Q: What surface does the binder cover on its target, the PIN nuclease from Arthrobacter?
The target sequence is MAALFRDGVTTLSECLGAPAGQYEQLAEDLHRRDARISELHFAMLSHVRTSFITPLPREDLCQISRCLVEGFERLDCAAELMALNKVKRLSGRASEQLEVIGRMSDLTASAMGRLSSLSDLDEYCMDMLQLARRAERTHRKWISEDLRNLKPATYVTHRDVADELIHATRELRRISTYVAQILVKES
The starting 94-residue minibinder is MSINELIAKGEAAARRIIDALRRAAASSSSDDEEREAANAALARDIDELLDLLEELLPKIMQEKDPELIRRGQASFFFFISVAAAAVRSLRRRS

Predicted starting complex, target first:
């Protein structure tokens, strides 16, 4: 975290030649948010280690956290690709995929609140699997339609965006495998 | 505020953050004013979520009901993951 932050500030200052004060303030705000996140994360992990009330398996929670971060990062990558390539309009399939991602995120948020009782987590895992299957079908339709309807260079650009979105759904689906592991371990 | 109330508020903030990430992936805005406003709103939602987590943590640590502890811990990890992803997104937009 700190090394990446420092590298980012240095790069901006060197490339722009701009007043370092403005970029320094922005970088400090982002650094402060990262520090808050790291402190909170460490404090919770320390609490989990010392608690006799056994929380959920630490490894599975960490993997769920990583899948969330990587999945949402793919959304950010998709947005960056659209901006860099000046993509004005995507297929309507993009909206379908983003709806699936939103639904999977909502289900995961709700499932986290239910891990204490383990109730309805089988349904969560089934729902996530079905949404992932829907996303894979949508992705195949999207790529096939764009291949037929777009010029090659435009197709490649739109495919790169579509690929980021399907990778987001695959990370979110992977969460359900860790929830399933928790269910086995706690049964 | 209770653990359950903090979780509910955290879920609302996390939903707004996720929706902001989805909107960015759905379209690209060329309007600098609109982009700056979206980034400011995202930053505020991140700070709200972090404020909620800082309040939630000690309540979880003091709680004795195992179901509330587990629910609080699971939601905490979800919220911290959303906040981390959002900060990375905000850095790239800046």
């Amino acid at each position: 975290m700190a090394a990446l932050f420092r590298d980012g500030v240095t790069t901006l200052s060197e490339c722009l030649g701009a007043p370092a004060g403005q970029y320094e303030q922005l970088a400090e705000d982002l650094h402060r948010r990262d520090a808050r996140i790291s402190e909170l994360h460490f404090a919770m992990l320390s609490h989990v280690r010392t608690s006799f009330i056994t929380p959920l398996p630490r490894e599975d929670l960490c993997q769920i956290s990583r899948c969330l971060v990587e999945g949402f990062e793919r959304l950010d990558c998709a947005a960056e690709l659209m901006a860099l390539n000046k993509v004005k309009r995507l297929s309507g399939r993009a909206s379908e995929q983003l709806e699936v991602i939103g639904r999977m995120s909502d289900l995961t948020a709700s499932a986290m609140g239910r891990l204490s009782s383990l109730s309805d987590l089988d349904e969560y895992c089934m729902d996530m699997l079905q949404l992932a299957r829907r996303a894979e079908r949508t992705h195949r339709k999207w790529i096939s339609e764009d291949l037929r309807n777009l010029k090659p260079a435009t197709y490649v650009t739109h495919r790169d965006v579509a690929d980021e979105l399907i990778h987001a759904t695959r990370e979110l689906r992977r969460i359900s495998t860790y929830v399933a592991q928790i269910l086995v371990k706690e049964s | 505020m209770s653990i359950n109330e903090l979780i509910a508020k955290g879920e609302a903030a996390a939903r707004r953050i996720i929706d902001a990430l989805r909107r960015a992936a759905a379209s690209s805005s060329s309007d600098d004013e609109e982009r700056e406003a979206a980034n400011a709103a995202l930053a505020r939602d991140i700070d709200e979520l972090l404020d909620l987590l800082e309040e939630l943590l000690p309540k979880i640590m003091q709680e004795k009901d195992p179901e509330l502890i587990r629910r609080g811990q699971a939601s905490f990890f979800f919220f911290i993951s959303v906040a981390a992803a959002a900060v990375r997104s905000l850095r790239r937009r800046s």

A: Its three helices cover a largely helical, hydrophobic face bordered by charged residues. All structures and binding outcomes here come from computation, not experiment. Each trial is compared with the reference, the best design so far. Mutated residues are the binder's, and the residues they touch are the target's.

Q: The first trial is A74M/F76W/S81W/L90F. A74 touches target M112 and L115, F76 touches L40 and M44, S81 hydrogen-bonds to S65 and touches L68, and L90 meets L30. Is this likely to harm binding?

A: Yes, severely, by prediction. No reliable binding mode emerges. Enlarging all these contact residues may overcrowd helix 3, though none can be blamed alone.

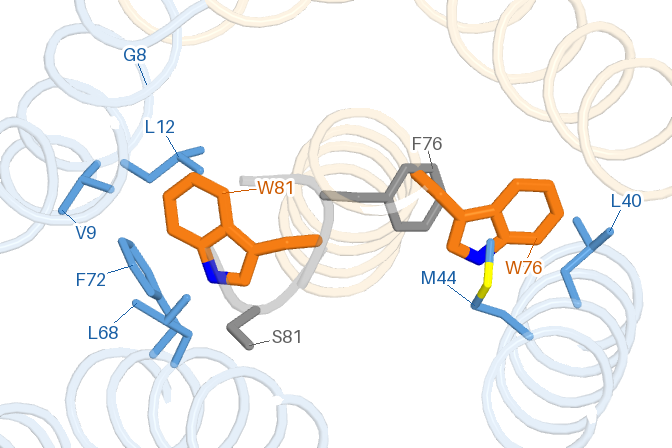
S81W and F76W near target L40, M44, L68 and F72, with old side chains gray, new ones orange and target residues blue. Each close-up shows one of several predicted models, with close polar atoms joined by dashes; the text counts only contacts that most of the models share.

Q: S81A removes the hydroxyl that bonds to target S65. Would you classify it as enhancing, reducing or neutral for affinity?

A: Neutral, as predicted, so the reference stays. Alanine still touches L68, suggesting that the hydrogen bond is dispensable.

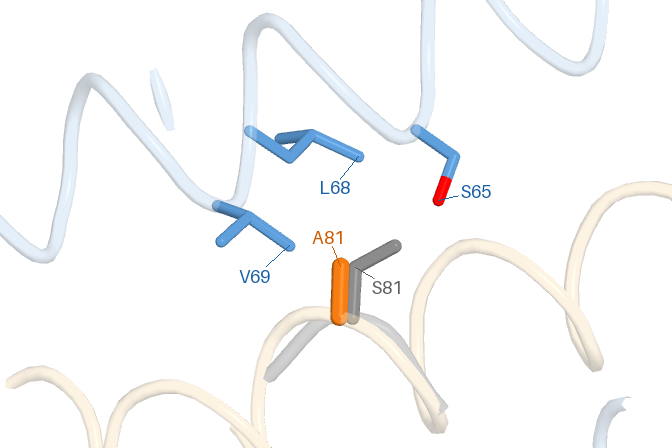
S81A beside target S65, L68 and V69.

Q: In helix 1, I18 rests against target F72 and S105. Does I18M reduce affinity?

A: No, predicted affinity rises, and this becomes the reference. Methionine keeps those partners, while binder R15 gains contact with A109 and a hydrogen bond to the backbone of D106. The flexible, unbranched side chain may let the helix settle better, although some contacts elsewhere are lost.

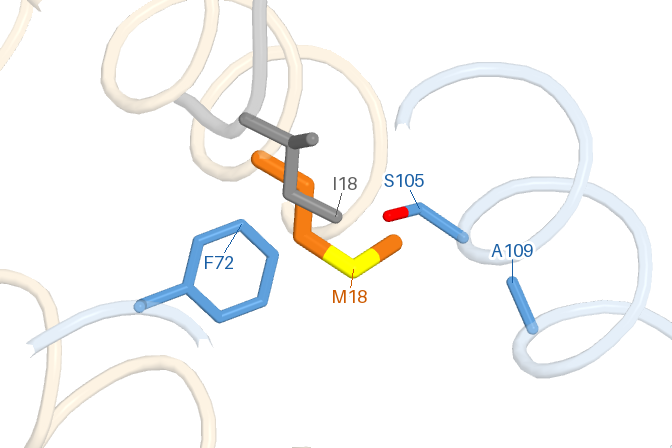
I18M with target F72, S105 and A109.

Q: Judge E11L/F77Q/A85R, where E11 touches target A109, F77 nestles among H41, M44, L45 and V48, and A85 meets V69. Does binding drop?

A: Yes, predicted binding drops steeply, with no dependable pose. Losing an aromatic ring from a hydrophobic pocket is a plausible cause, as is forcing arginine into alanine's space.

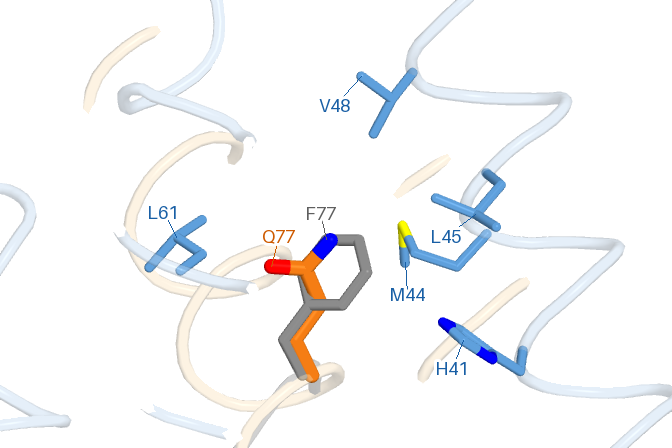
F77Q laid onto the earlier design's pose, among target H41, M44, L45, V48 and L61.

Q: Is Q62E/F77Q/S81Q likely to be harmful? Q62 has no lasting target contact, F77 fills that pocket, and S81 bonds to S65.

A: Yes, it is predicted to be very harmful. E62 stays clear of the target, Q77 only grazes H41 and S65, and Q81 touches S65 without the hydrogen bond. Glutamine seems a poor substitute for the ring, though crowding at 81 could contribute.

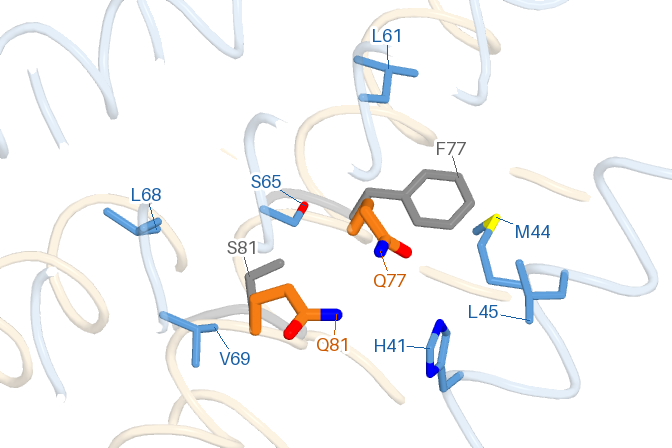
F77Q and S81Q near target H41, M44, L45, S65 and L68.

Q: A26 only brushes target L98. How would you classify A26G?

A: Neutral for predicted affinity, and it is not kept. Glycine brushes L98 too, so the methyl group probably adds little.

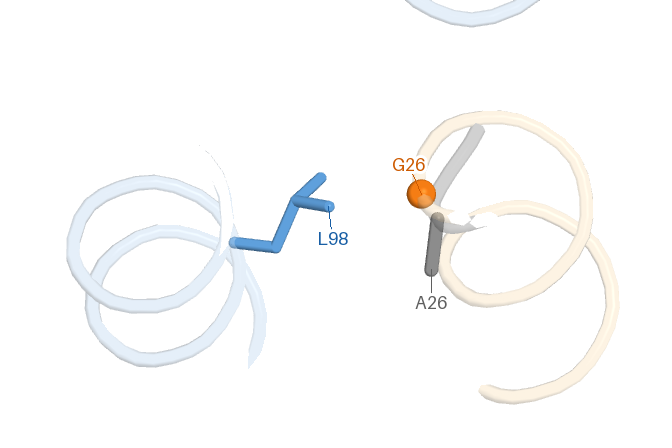
A26G next to target L98.

Q: A25 touches target L75, D47 forms salt bridges with R33 and R36, I60 lies on M44, and V82 has no stable contact. Does A25V/D47K/I60L/V82W reduce affinity?

A: Yes, modelled affinity falls sharply. V25 reaches A78, A79, L98 and L165, and W82 meets L68 and F72. But L60 hardly reaches M44, and K47 loses the salt bridges. Facing arginines with a positive charge may cost more than the new packing returns.

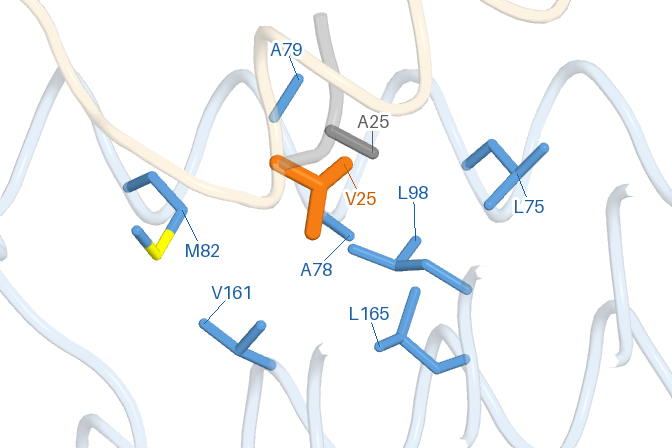
A25V among target L75, A78, A79, L98 and L165.

Q: Judge A26G/R71Q/A74I/S75G. A26 skims target L98, R71 hydrogen-bonds to the backbone of G113, A74 touches L115, and S75 skims M112 and G113. Does binding drop?

A: No, it is predicted to hold steady, leaving the reference unchanged. Q71 gives up the hydrogen bond, I74 still touches L115, and the glycines make only glancing contact. This edge seems tolerant, unless gains and losses cancel.

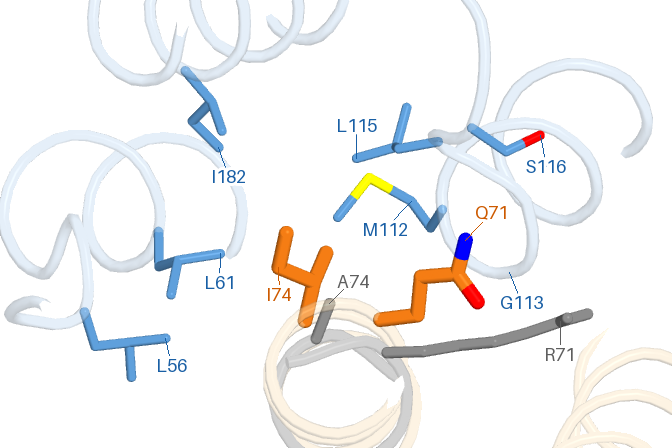
A74I and R71Q near target M112, G113, L115 and S116.

Q: E54 pairs with target R36 and touches L40, F78 sits against L68, A109 and M112, S81 bonds to S65, and S94 grazes L30. Is E54P/F78Y/S81Y/S94Q likely to be harmful?

A: Yes, the prediction is far worse and gives no trustworthy pose. Proline removes a charge and may distort helix 2, while the tyrosines add bulk and hydroxyl groups at close-packed sites. Any of these could be responsible.

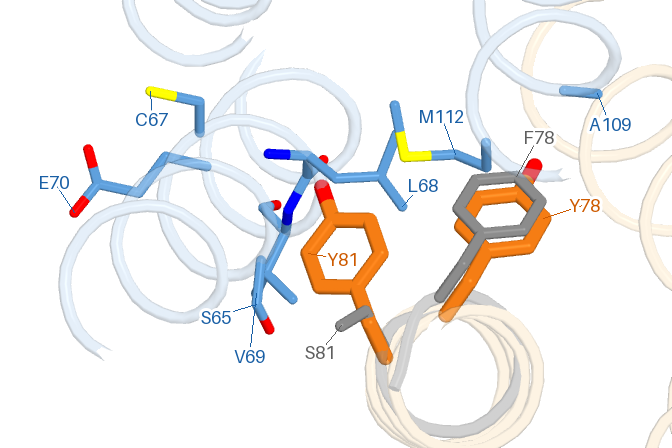
S81Y and F78Y laid onto the earlier design's pose, near target S65, L68, V69, A109 and M112.

Q: R15 pairs with target D106, bonds to S110 and touches A109. Loop residue S28 touches M82 and bonds to the backbone of target V87. R91 touches L30 and pairs with D34. How would you classify R15N/S28Y/R91P?

A: Strongly affinity-reducing, by prediction. N15 scarcely reaches A109, Y28 keeps M82 without the hydrogen bond, and P91 touches L26 and L30. Losing the salt bridges to D106 and D34 is a likely cost, and proline may also disturb the end of helix 3.

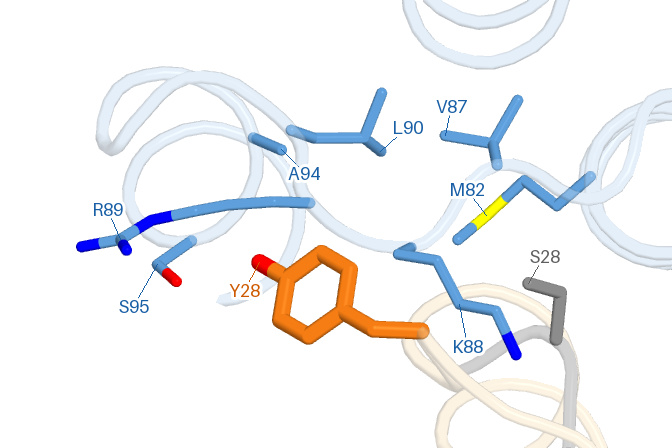
S28Y near target M82 and V87, with the old binder laid onto the new pose.

Q: E54 pairs with target R36, S81 bonds to S65, and R92 pairs with E73 and E80. Does E54W/S81N/R92K reduce affinity?

A: Yes, expected affinity falls a long way, and no convincing complex forms. Lysine preserves the charge, so the likelier causes are losing the acid at 54 or enlarging 81.

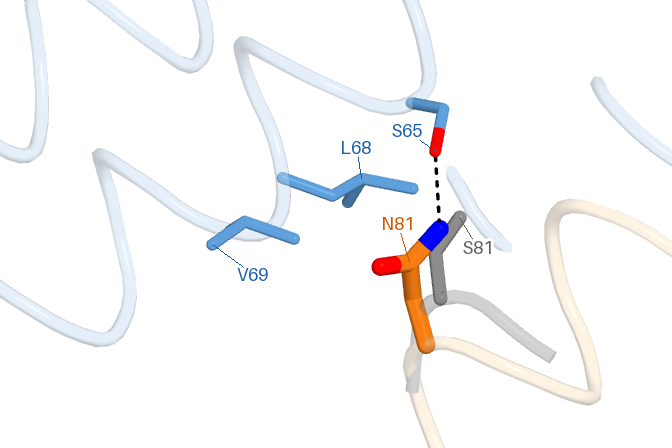
S81N beside target S65, L68 and V69.

Q: Judge A8D/R22I/S28P. A8 makes no regular target contact, R22 lies along L98, I101 and G102, and S28 meets M82 and the target's V87 backbone. Does binding drop?

A: No, predicted binding climbs greatly, making this the reference. I22 touches F72, L98 and I101, P28 touches A79 and M82, and D8 stays off the target. Isoleucine plausibly suits that hydrophobic patch better than arginine, and proline may stiffen the loop, but their shares cannot be separated.

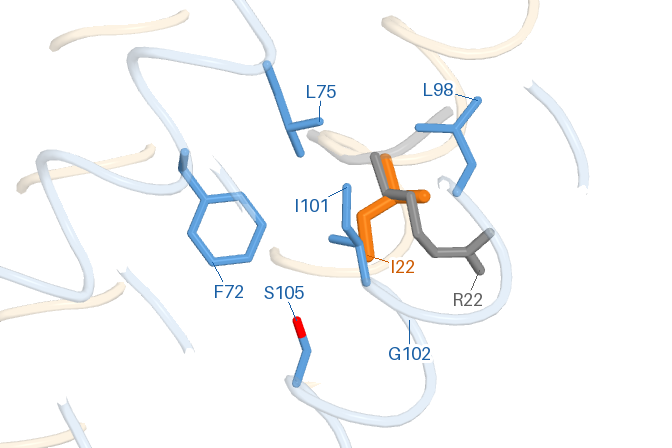
R22I among target F72, L75, L98, I101 and G102.

Q: E11 now grazes target A109 and S110, L53 touches L40, M61 touches H47, and S81 bonds to S65 and touches L68. Is E11L/L53M/M61L/S81G likely to be harmful?

A: No, it is predicted to help, and it becomes the reference. L11 settles on A109, M53 and L61 keep their partners, and G81 only skims S65, L68 and V69. Binder R70 and R71 gain hydrogen bonds to the backbone of S116 and G113. A nonpolar side chain at 11 and less bulk at 81 may allow a closer fit, though neither is tested alone.

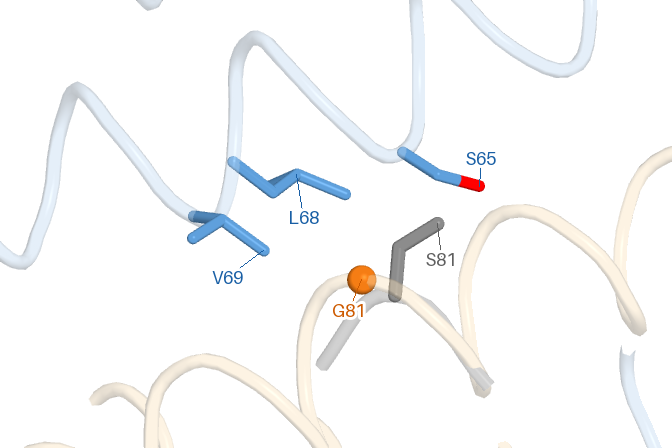
S81G facing target S65, L68 and V69.

Q: S75 lies just within reach of target M112 and G113. How would you classify S75P?

A: Neutral in the prediction, so it is not carried forward. Proline rests on M112, but binder R70 and R71 lose their hydrogen bonds to the target backbone, perhaps offsetting that packing.

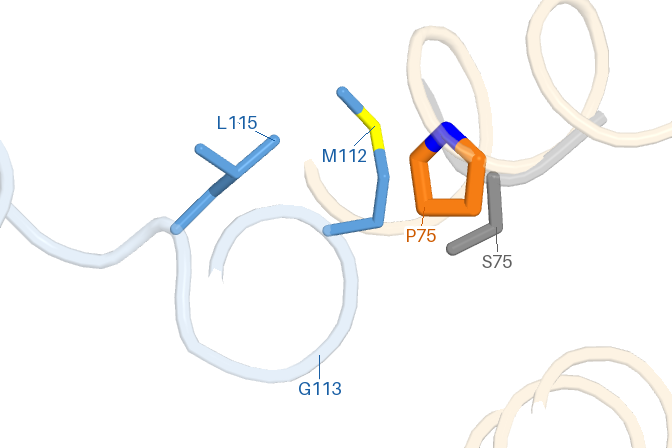
S75P near target M112, G113 and L115.

Q: G81 lightly touches target S65, L68 and V69. Does G81Y reduce affinity?

A: Yes, computed affinity falls steeply. Tyrosine presses on S65, while binder L11 loses A109, R15 loses its bond to S110, and L57 loses M44. The ring probably wedges the helices apart. Limited room would also fit the poor variants carrying tryptophan, glutamine or asparagine here, and the tolerance of alanine.

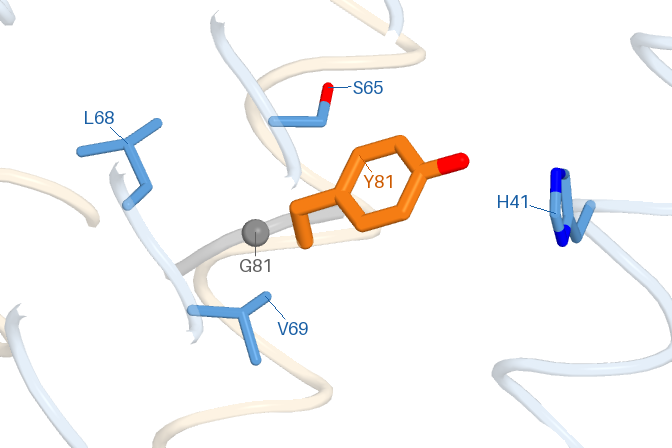
G81Y near target H41, S65, L68 and V69.

Q: Judge I22R/I69E/R71K/F78Q. I22 touches target F72, L98 and I101, I69 touches P55, R71 bonds to the backbone of G113, and F78 meets L68, T108, A109 and M112. Does binding drop?

A: Yes, predicted binding drops heavily, leaving no credible pose. Hydrophobic contacts probably suffer from the polar replacements. Earlier designs dock with R22, so that reversal is unlikely to be the whole explanation.

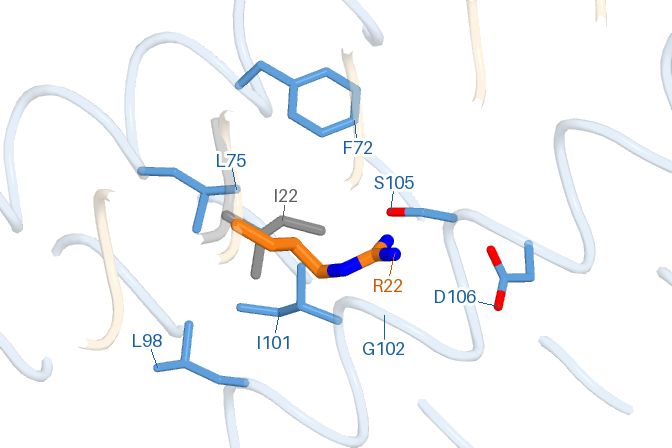
I22R among target F72, L98, I101, G102 and D106.

Q: Which design comes out best overall?

A: The one carrying A8D/E11L/I18M/R22I/S28P/L53M/M61L/S81G. It is predicted to bind far better than the start, with a confidently modelled interface.
Its sequence is MSINELIDKGLAAARRIMDALIRAAASPSSDDEEREAANAALARDIDELLDLMEELLPKILQEKDPELIRRGQASFFFFIGVAAAAVRSLRRRS

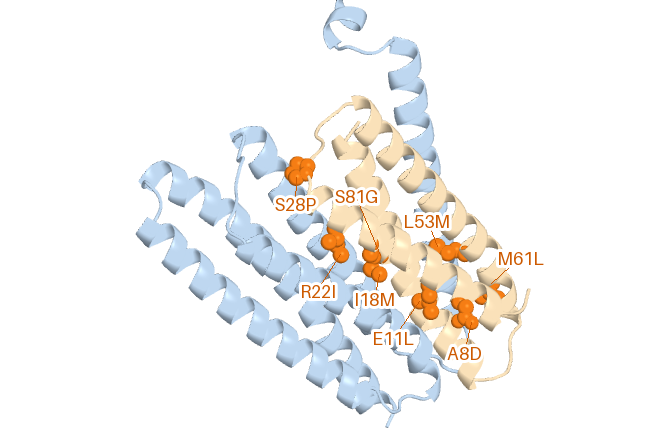
The whole final complex, with the target pale blue, the binder pale orange and side chains that differ from the start as orange spheres.

Q: What does this target want from a binder?

A: The predictions favor a hydrophobic center on helix 3, with binder F76 on target L40 and M44, F77 against M44, L45 and L61, and F78 against L68, A109 and M112. Beside these, binder position 81 should stay small: glycine, alanine or serine. On helix 1, they favor methionine at 18 and, as parts of combined changes, leucine at 11, isoleucine at 22 and proline in the following loop at 28.

Around that center, the favored designs match the target's charges. Binder D47, D51 and E54 face target R36, with D47 also reaching R33, while binder R15, R88, R91 and R92 face target D106, E73, D34 and D76, respectively. Binder positions 26 and 75 appear forgiving.

The clearest thing to avoid is bulk at 81. Polar replacements for F77 or F78, and removing or reversing the paired charges, also look unfavorable in the predictions, though that evidence comes only from combined mutations.